# Side-chain changes in a minibinder for a ubiquitin-fold protein

The starting design is a 91-residue minibinder that lays two helices against the strands and loops of its target, a membrane-anchored ubiquitin-fold protein from flowering plants (Mesangiospermae). Every structure and every shift in binding described here is computed, not measured.

Target sequence: MAGGKEPIEVKFRLFDGTDIGPSKYDPNTTVTALKEFVLARWPQDKEIVPKTVNDVKLINAGRILENSKTLAESRVPVGEVPGSVITMHVVVRPPQSNKSEKQQSNSPKPNRCGCTIL

Starting binder: NRGIRMLRRIIRRLRRQFKRQQRAQLRLIRRAERFHRNMRLSGEDRRMMKRVIELMIDASEETVIPYMIIFSMLDRMLERMEARDRRRRNQ

This is the structural model for those sequences.
Amino acid sequence: MAGGKEPIEVKFRLFDGTDIGPSKYDPNTTVTALKEFVLARWPQDKEIVPKTVNDVKLINAGRILENSKTLAESRVPVGEVPGSVITMHVVVRPPQSNKSEKQQSNSPKPNRCGCTIL
Amino acid sequence: NRGIRMLRRIIRRLRRQFKRQQRAQLRLIRRAERFHRNMRLSGEDRRMMKRVIELMIDASEETVIPYMIIFSMLDRMLERMEARDRRRRNQ
């Protein structure tokens, strides 16, 4: 299923030094999908909480990873020893205080209308 | 290993300094947002202040990126030094 390639074990280090994970990912996992996993697991008690993939950047080995690439395409190497955990650093853009409340476009509410500014 | 201990200390001190700077920057953004919300501004000044706040947020993110790159490289360097030290001790 995972293309016969070994899964890559990744943990995500936040700016305050705390970690999300580690978890194993198929090398064909896109950077976008990784960011979605980070959002889903983000501790809600943090001062900054990202809302969308566009609020998040992932850094590995000094390089910013591109959304459309997979882990394999991003050349995310195993460490010096095969099977070692890869640490990625996370950058979060601070959300504006009003913006996401007004949009609520990420809400699962079906009868929402009037997404214009009040 | 003295090199390893020194590098750990550098990483720890740099992270502490960065966290302090980041918190100060976020406090300023919040103050600017309160000003924008609470003060009676002309339409033009209100739009200008909104743009200033957007630029402050952009600048905050741009500040964080180099630090996270530095930590990514330093963490990797430390891991490599620790692995080499373990091999030396086991011989």

Helix 1 rests mainly on the loops carrying target Phe15, Asp16, Glu47 and Ile48. Helix 2 crosses the strands at target Ile59, His89 and Val91, and forms salt bridges with target Arg13, Lys57 and Arg93.

Each variant is built on and compared with the baseline, the best design so far. Residues belong to the binder unless marked as the target's.

## Phe18Trp and Met73Thr

Phe18 rests on target Phe15, while Met73 grazes target Gly62. What comes of a larger ring at 18 and a short, polar threonine at 73?

The variant ranks worse and is dropped. It yields no reliable pose, so contacts cannot explain the loss.

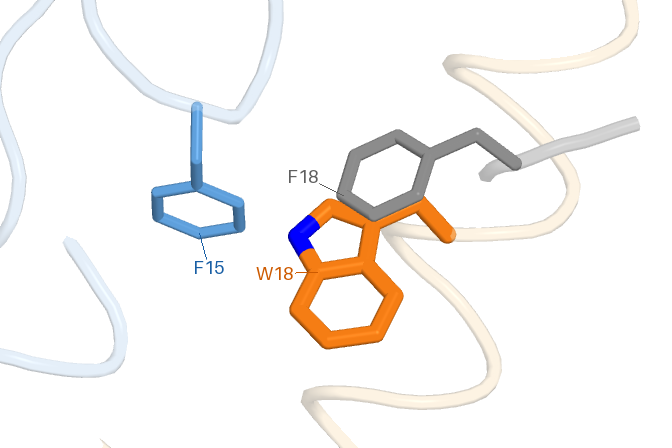
Phe18Trp beside target Phe15, with the old side chain gray, the new one orange and the target blue. In every panel, a dashed line is a polar contact in that particular model; only those that persist from model to model count as bonds in the text.

## Arg30Val and Asp75Met

Arg30 brushes target Glu47. Asp75 forms a salt bridge with target Arg13 and a hydrogen bond with target His89. How do hydrophobic replacements fare?

The modelled interaction gets weaker, and the baseline stands. The binder shifts, Val30 makes no lasting contact, and Met75 only skims target His89. Losing the carboxylate is a likely cause, since methionine cannot replace its polar bonds.

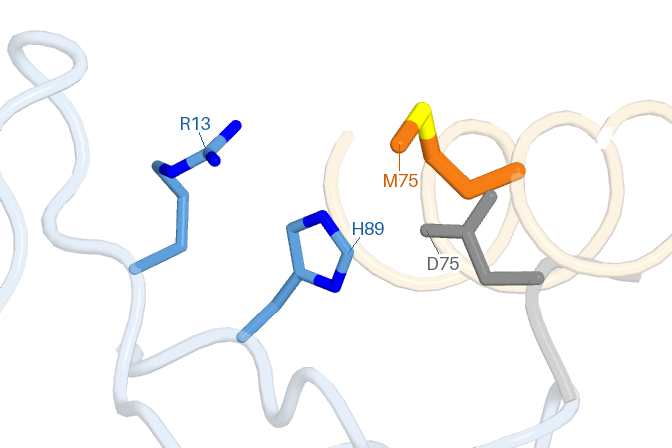
Asp75Met with target Arg13 and His89.

## Thr63Val and Ala83Glu

Thr63 has no regular partner, and Ala83 just reaches target Glu80. What do valine and glutamate do here?

Both are predicted to be tolerated, with no gain, and neither is kept. The new side chains make no consistent target contact, which probably explains the indifference.

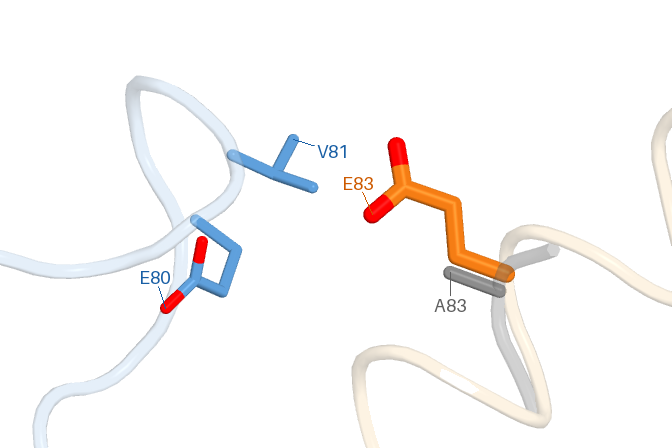
Ala83Glu near target Glu80 and Val81.

## Lys19Met and Arg76Leu

Lys19 lies against target Asp16, and Arg76 has no settled contact. What follows when both positive charges give way to hydrophobic groups?

This variant ranks better and becomes the baseline. Met19 covers target Phe15 as well as Asp16, and Leu76 lightly touches target Ala61. Flexible methionine suits an aromatic face and may supply the gain, though the two changes cannot be separated.

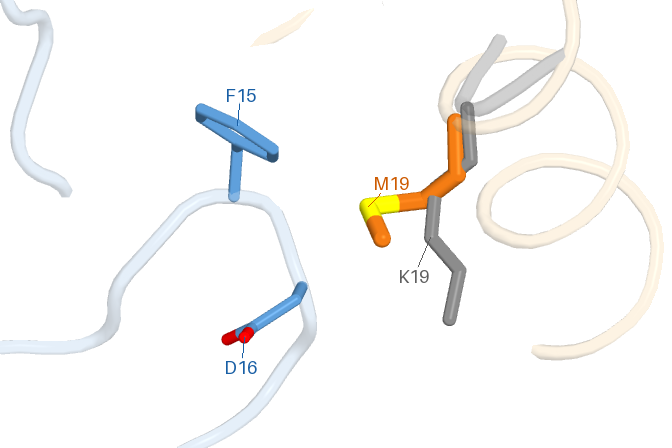
Lys19Met with target Phe15 and Asp16.

## Arg15Tyr and Leu26Tyr

Arg15 sits on target Asp16 and Gly17, and Leu26 on target Glu47 and Ile48. How does helix 1 respond to tyrosine at both sites?

The pair is predicted to be severely damaging and is discarded. Tyr15 only grazes target Arg13, Phe15 and His89, while Tyr26 retains just target Ile48. The pose shifts, and Ser72 loses its hydrogen bond to target Ala61, suggesting that the bulky rings also unseat helix 2.

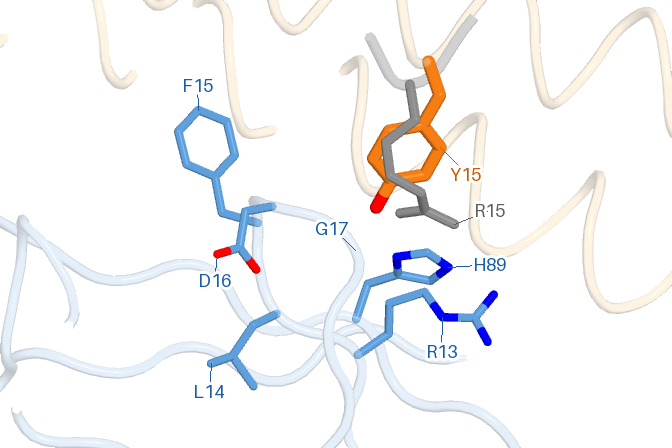
Arg15Tyr with target Arg13 through Gly17 and His89.

## Lys50Glu and Met73Leu

Lys50 has glancing contacts with target Gln96 and Lys99, as Met73 does with target Gly62. What is the effect of reversing the charge at 50 and placing leucine at 73?

The modelled interaction gets stronger, so both changes carry forward. Leu73 settles against target Ala61 and Gly62, while Glu50 merely brushes target Gln96. Branched leucine may fit these small loop residues more snugly, and removing a positive charge near target Lys99 could also help.

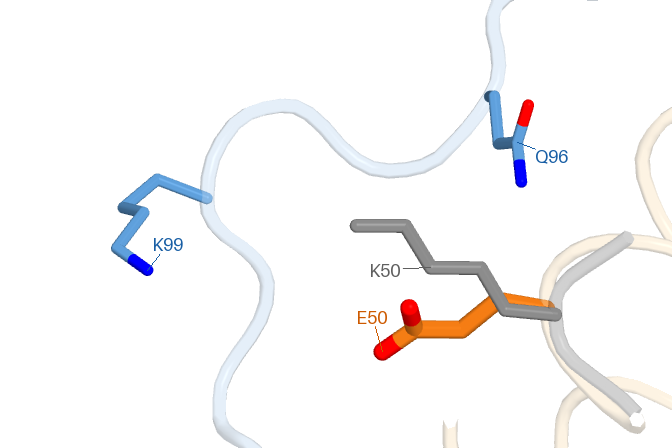
Lys50Glu near target Gln96 and Lys99.

## Asn38Glu and Arg40Gly

Neither Asn38, at the end of helix 1, nor Arg40, in the following loop, engages the target. Do glutamate and glycine make a difference?

The ranking hardly moves, and the baseline is retained. Both sites stay off the interface. His36 gains a hydrogen bond to target Asn98 and Glu54 a salt bridge to target Lys99, without evident benefit.

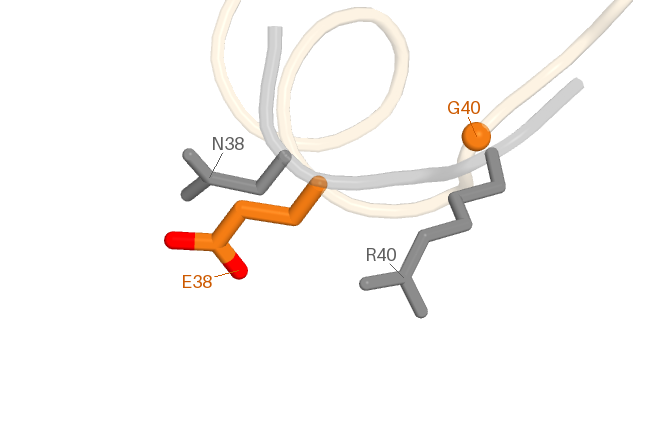
Asn38Glu and Arg40Gly, with the old binder laid onto the new pose and no target residue close enough to draw.

## Leu26Val and Leu73Met

Leu26 contacts target Glu47 and Ile48, and Leu73 contacts target Ala61 and Gly62. What if the first shortens to valine and the second returns to methionine?

The variant ranks worse, so both leucines stay. Val26 keeps the same partners, but Met73 loses target Ala61. That supports a preference for leucine at 73, although valine may also fit more loosely.

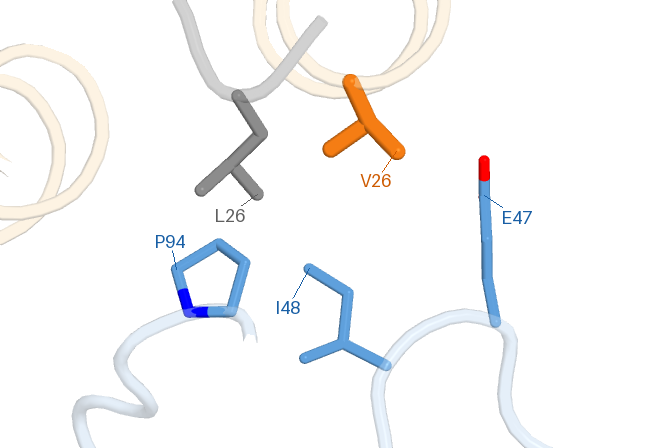
Leu26Val with target Glu47, Ile48 and Pro94.

## Phe18Gly and Phe71Ala

Phe18 leans on target Phe15, and Phe71 on target His89. What happens when both rings are removed?

Their removal is predicted to be advantageous, giving a new baseline. Gly18 and Ala71 scarcely reach their old partners, but Gln22 now meets target Ile48, Leu26 target Pro94, and Val64 target Phe15. Less bulk may let the neighboring side chains seat more closely.

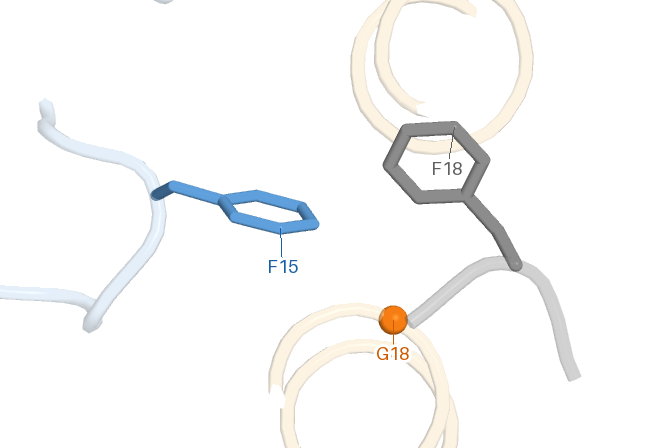
Phe18Gly beside target Phe15.

## Glu33Leu and Val64Arg

Glu33 hydrogen-bonds to the backbone and side chain of target Ser97, and Val64 nestles against target Phe15 and Val91. How do leucine at 33 and arginine at 64 compare?

They rank far worse and are rejected. No dependable pose emerges, so the reason is conjecture: leucine cannot make those hydrogen bonds, and arginine brings a long, charged group to a hydrophobic patch.

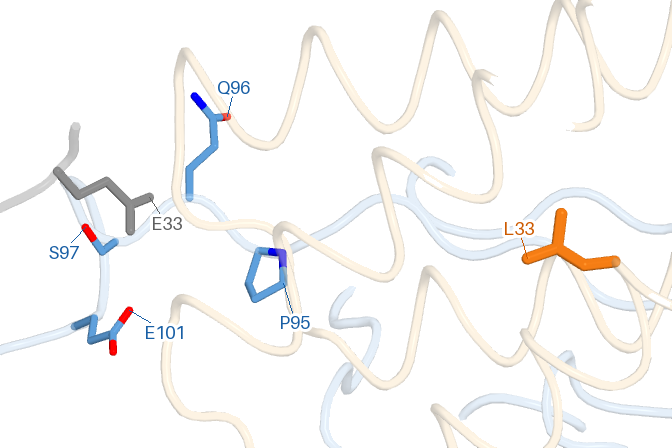
Glu33Leu laid onto the baseline pose, with target Pro95, Gln96, Ser97 and Glu101.

## Glu33His and Glu61Ile

Glu33 bonds to target Ser97, while Glu61 forms a salt bridge with target Lys57 and lies along target Arg93. What results from histidine and isoleucine in their places?

The modelled interaction weakens, so the glutamates remain. His33 only skims target Pro95 and Gln96, and Ile61 touches target Arg93 and Pro94 without a salt bridge. Ser72 also loses its bond to target Ala61. The added packing apparently cannot repay the missing polar bonds.

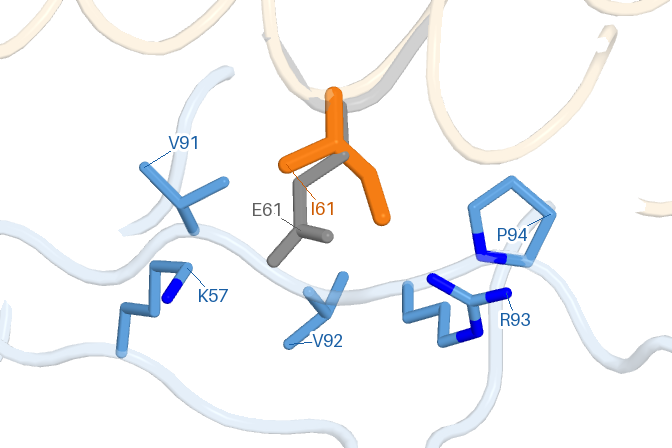
Glu61Ile with target Lys57 and Val91 through Pro94.

## Gln22Met and Arg37His

Gln22 touches target Phe15 and Ile48, whereas Arg37 has no steady partner. Does it matter if they become methionine and histidine?

The changes are predicted to be tolerated, but bring no advantage and are not adopted. Met22 keeps the same neighbors, His37 stays free, and Met68 loses target Val90. Side-chain length may count for more than polarity at 22.

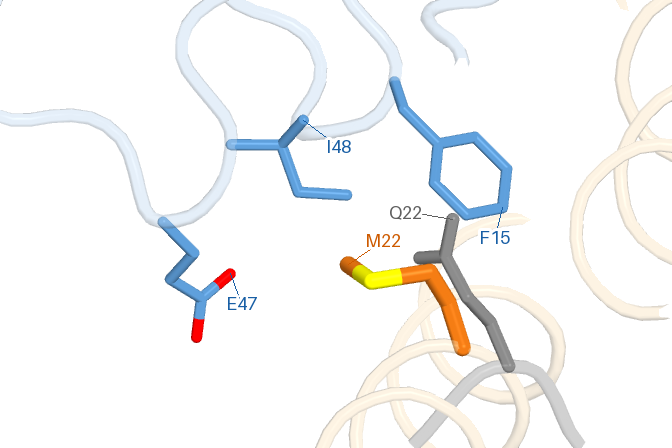
Gln22Met with target Phe15, Glu47 and Ile48.

## Met39Ala and Asp85Glu

Met39 in the loop and Asp85 on helix 2 both lack sustained target contact. What does trimming one and lengthening the other do?

The variant ranks about level with the baseline, which is kept. Arg30 gains a hydrogen bond to the backbone of target Glu47, but neither new residue joins the interface, probably why so little changes.

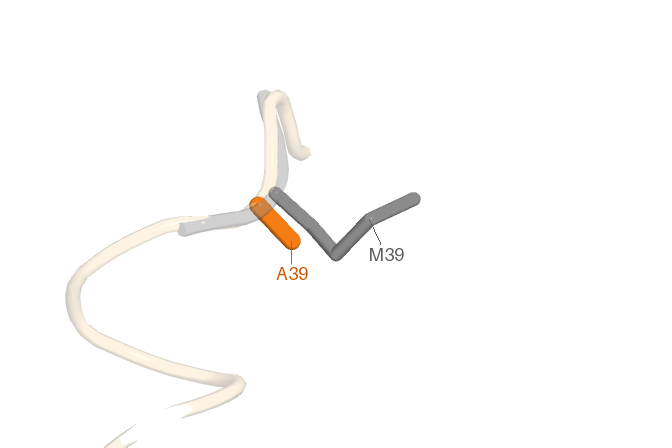
Met39Ala, with the old binder laid onto the new pose and no target residue near enough to show.

## Gly18Leu and Leu76Gln

Gly18 barely reaches target Phe15, and Leu76 by now rests on target Val78. How does the design take more bulk at 18 and a polar amide at 76?

The combination is predicted to be damaging and is set aside. Leu18 still only grazes target Phe15, and Gln76 leaves target Val78 for a faint touch on target Ala61. Val64, Tyr67 and Met68 lose target Val91, Phe15 and Val90, respectively. Renewed crowding at 18 and lost hydrophobic contact at 76 are both plausible causes.

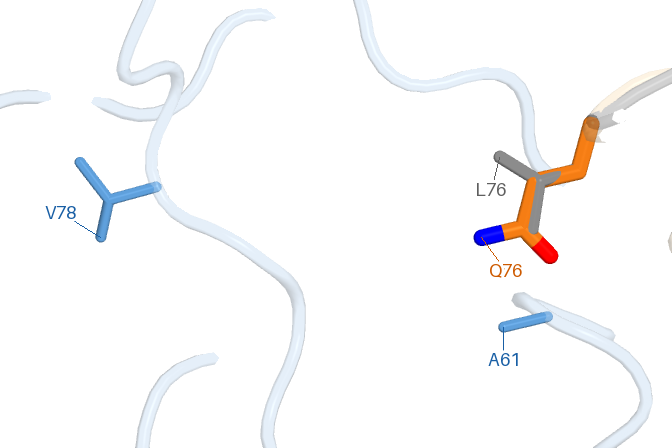
Leu76Gln with target Ala61 and Val78.

## Ile65Tyr and Arg80Trp

Ile65 sits against target Lys57 and Val91, while Arg80 makes no regular contact. What do large aromatic side chains bring?

The modelled interaction gets much weaker, leaving the baseline in place. Yet Tyr65 adds target Ile64, and Trp80 lies on target Val78 and hydrogen-bonds to its backbone. Although Met68 loses target Val90, the contacts do not explain so large a drop.

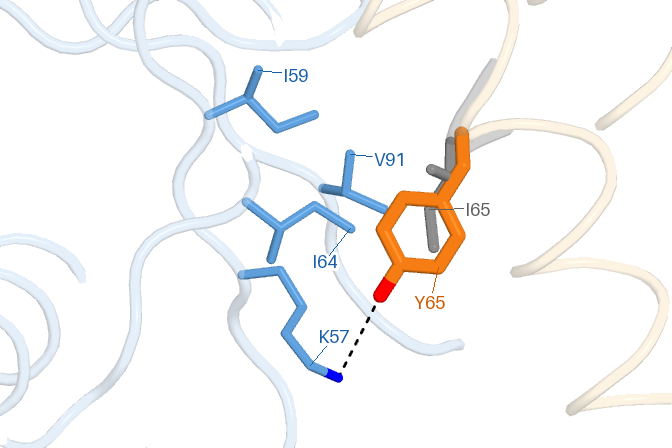
Ile65Tyr with target Lys57, Ile59, Ile64 and Val91.

## Ile57Glu and Ile69Asn

Ile57 lies along target Arg93, Pro94 and Gln96, and Ile69 covers target Ile59 and Gly62. How do polar residues perform there?

They rank worse, and both isoleucines are retained. Glu57 gains a salt bridge to target Arg93 and a hydrogen bond to target Gln96, Asn69 keeps the old partners, and nearby packing grows. However, Glu33 and Ser72 lose their bonds to the backbone of target Ser97 and Ala61. Those losses, or the cost of burying polar groups, may outweigh the gains.

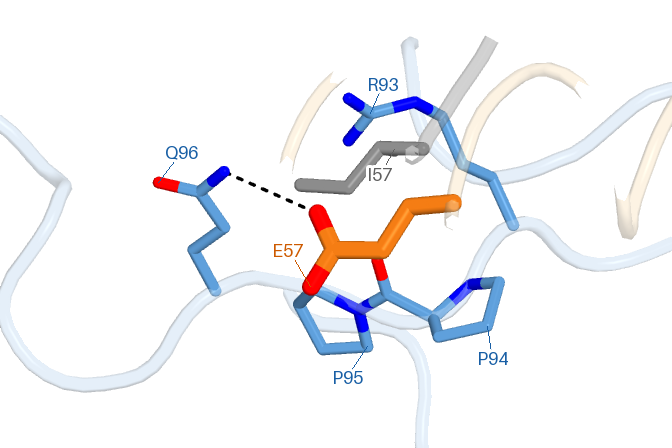
Ile57Glu with target Arg93 through Gln96.

## Arg23Tyr and Arg30His

Arg23 brushes target Glu47, with which Arg30 now forms a salt bridge. What happens with tyrosine and histidine instead?

The exchange is predicted to be damaging and is not kept. Tyr23 rests on target Glu47, but His30 makes no lasting contact. This acidic site seems to prefer a long, positively charged partner.

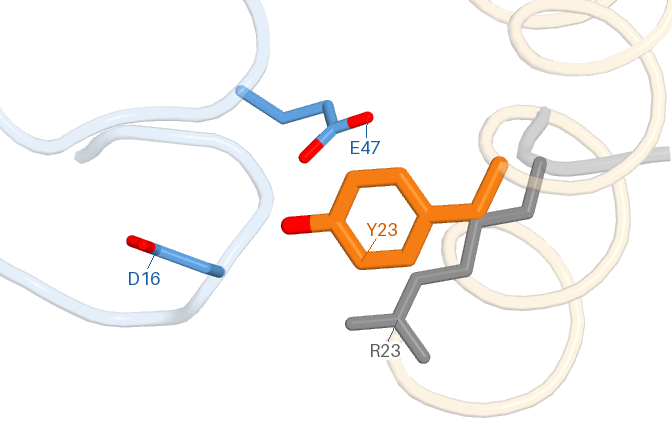
Arg23Tyr near target Asp16 and Glu47.

## Met19Ser and Ser72Thr

Met19 covers target Phe15 and Asp16. Ser72 touches target His89 and hydrogen-bonds to the backbone of target Ala61 and Gly62. What comes of a small serine at 19 and an extra methyl group at 72?

The variant ranks far worse, and the baseline holds. With no trustworthy pose, the cause is uncertain. Serine may be too short to cover target Phe15, and threonine may crowd a close fit against the target's backbone.

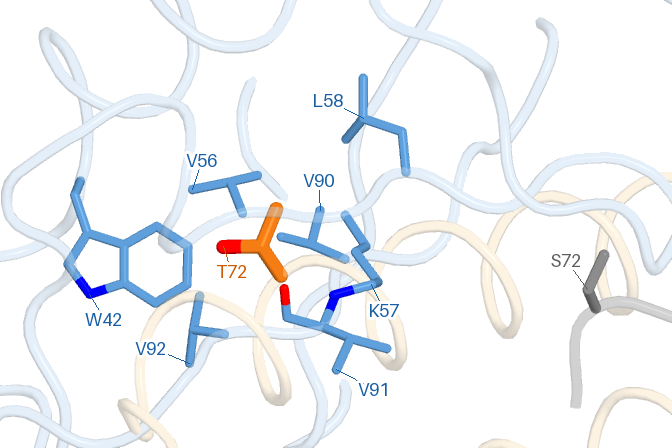
Ser72Thr laid onto the baseline pose, with target residues including Trp42, Lys57 and Val91.

## The best design and what the target wants

The best design ranks far better than the start and carries Phe18Gly, Lys19Met, Lys50Glu, Phe71Ala, Met73Leu and Arg76Leu.

Final binder: NRGIRMLRRIIRRLRRQGMRQQRAQLRLIRRAERFHRNMRLSGEDRRMMERVIELMIDASEETVIPYMIIASLLDLMLERMEARDRRRRNQ

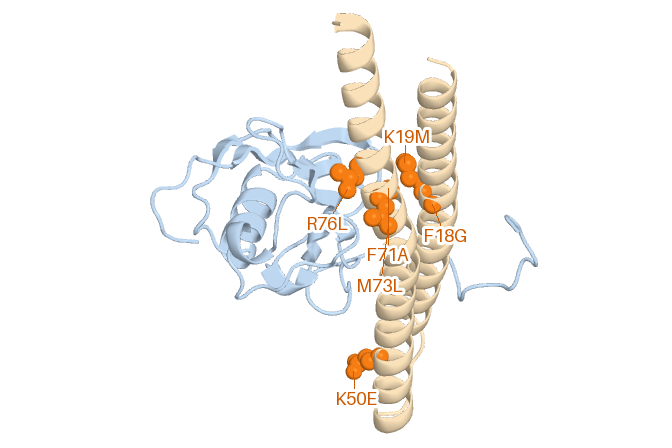
The final complex, with the target pale blue, the binder pale orange and side chains that differ from the start as orange spheres.

Because changes come in pairs, preferences at single positions are inferences. The predictions favor an aliphatic face on helix 2, with Val64, Ile65, Met68 and Ile69 over target Phe15, Ile59, His89 and Val91. Ile57, Leu73 and Leu76 extend it onto the target's loops, joined from helix 1 by Met19 and Leu26. Small residues are favored at 18 and 71, as is serine at 72, where it bonds to the target's backbone.

Around this core, the predictions favor matched polar partners: Asp75 for target Arg13 and His89, Glu61 for target Lys57, Arg30 for target Glu47, and Glu33 for target Ser97. Asp58 pairs with target Arg93, though no variant tests it. The predictions weigh against removing the tested polar partners, putting polar or charged groups into the hydrophobic face, and placing large rings at 15, 18, 26 or 65, even where a change adds contacts.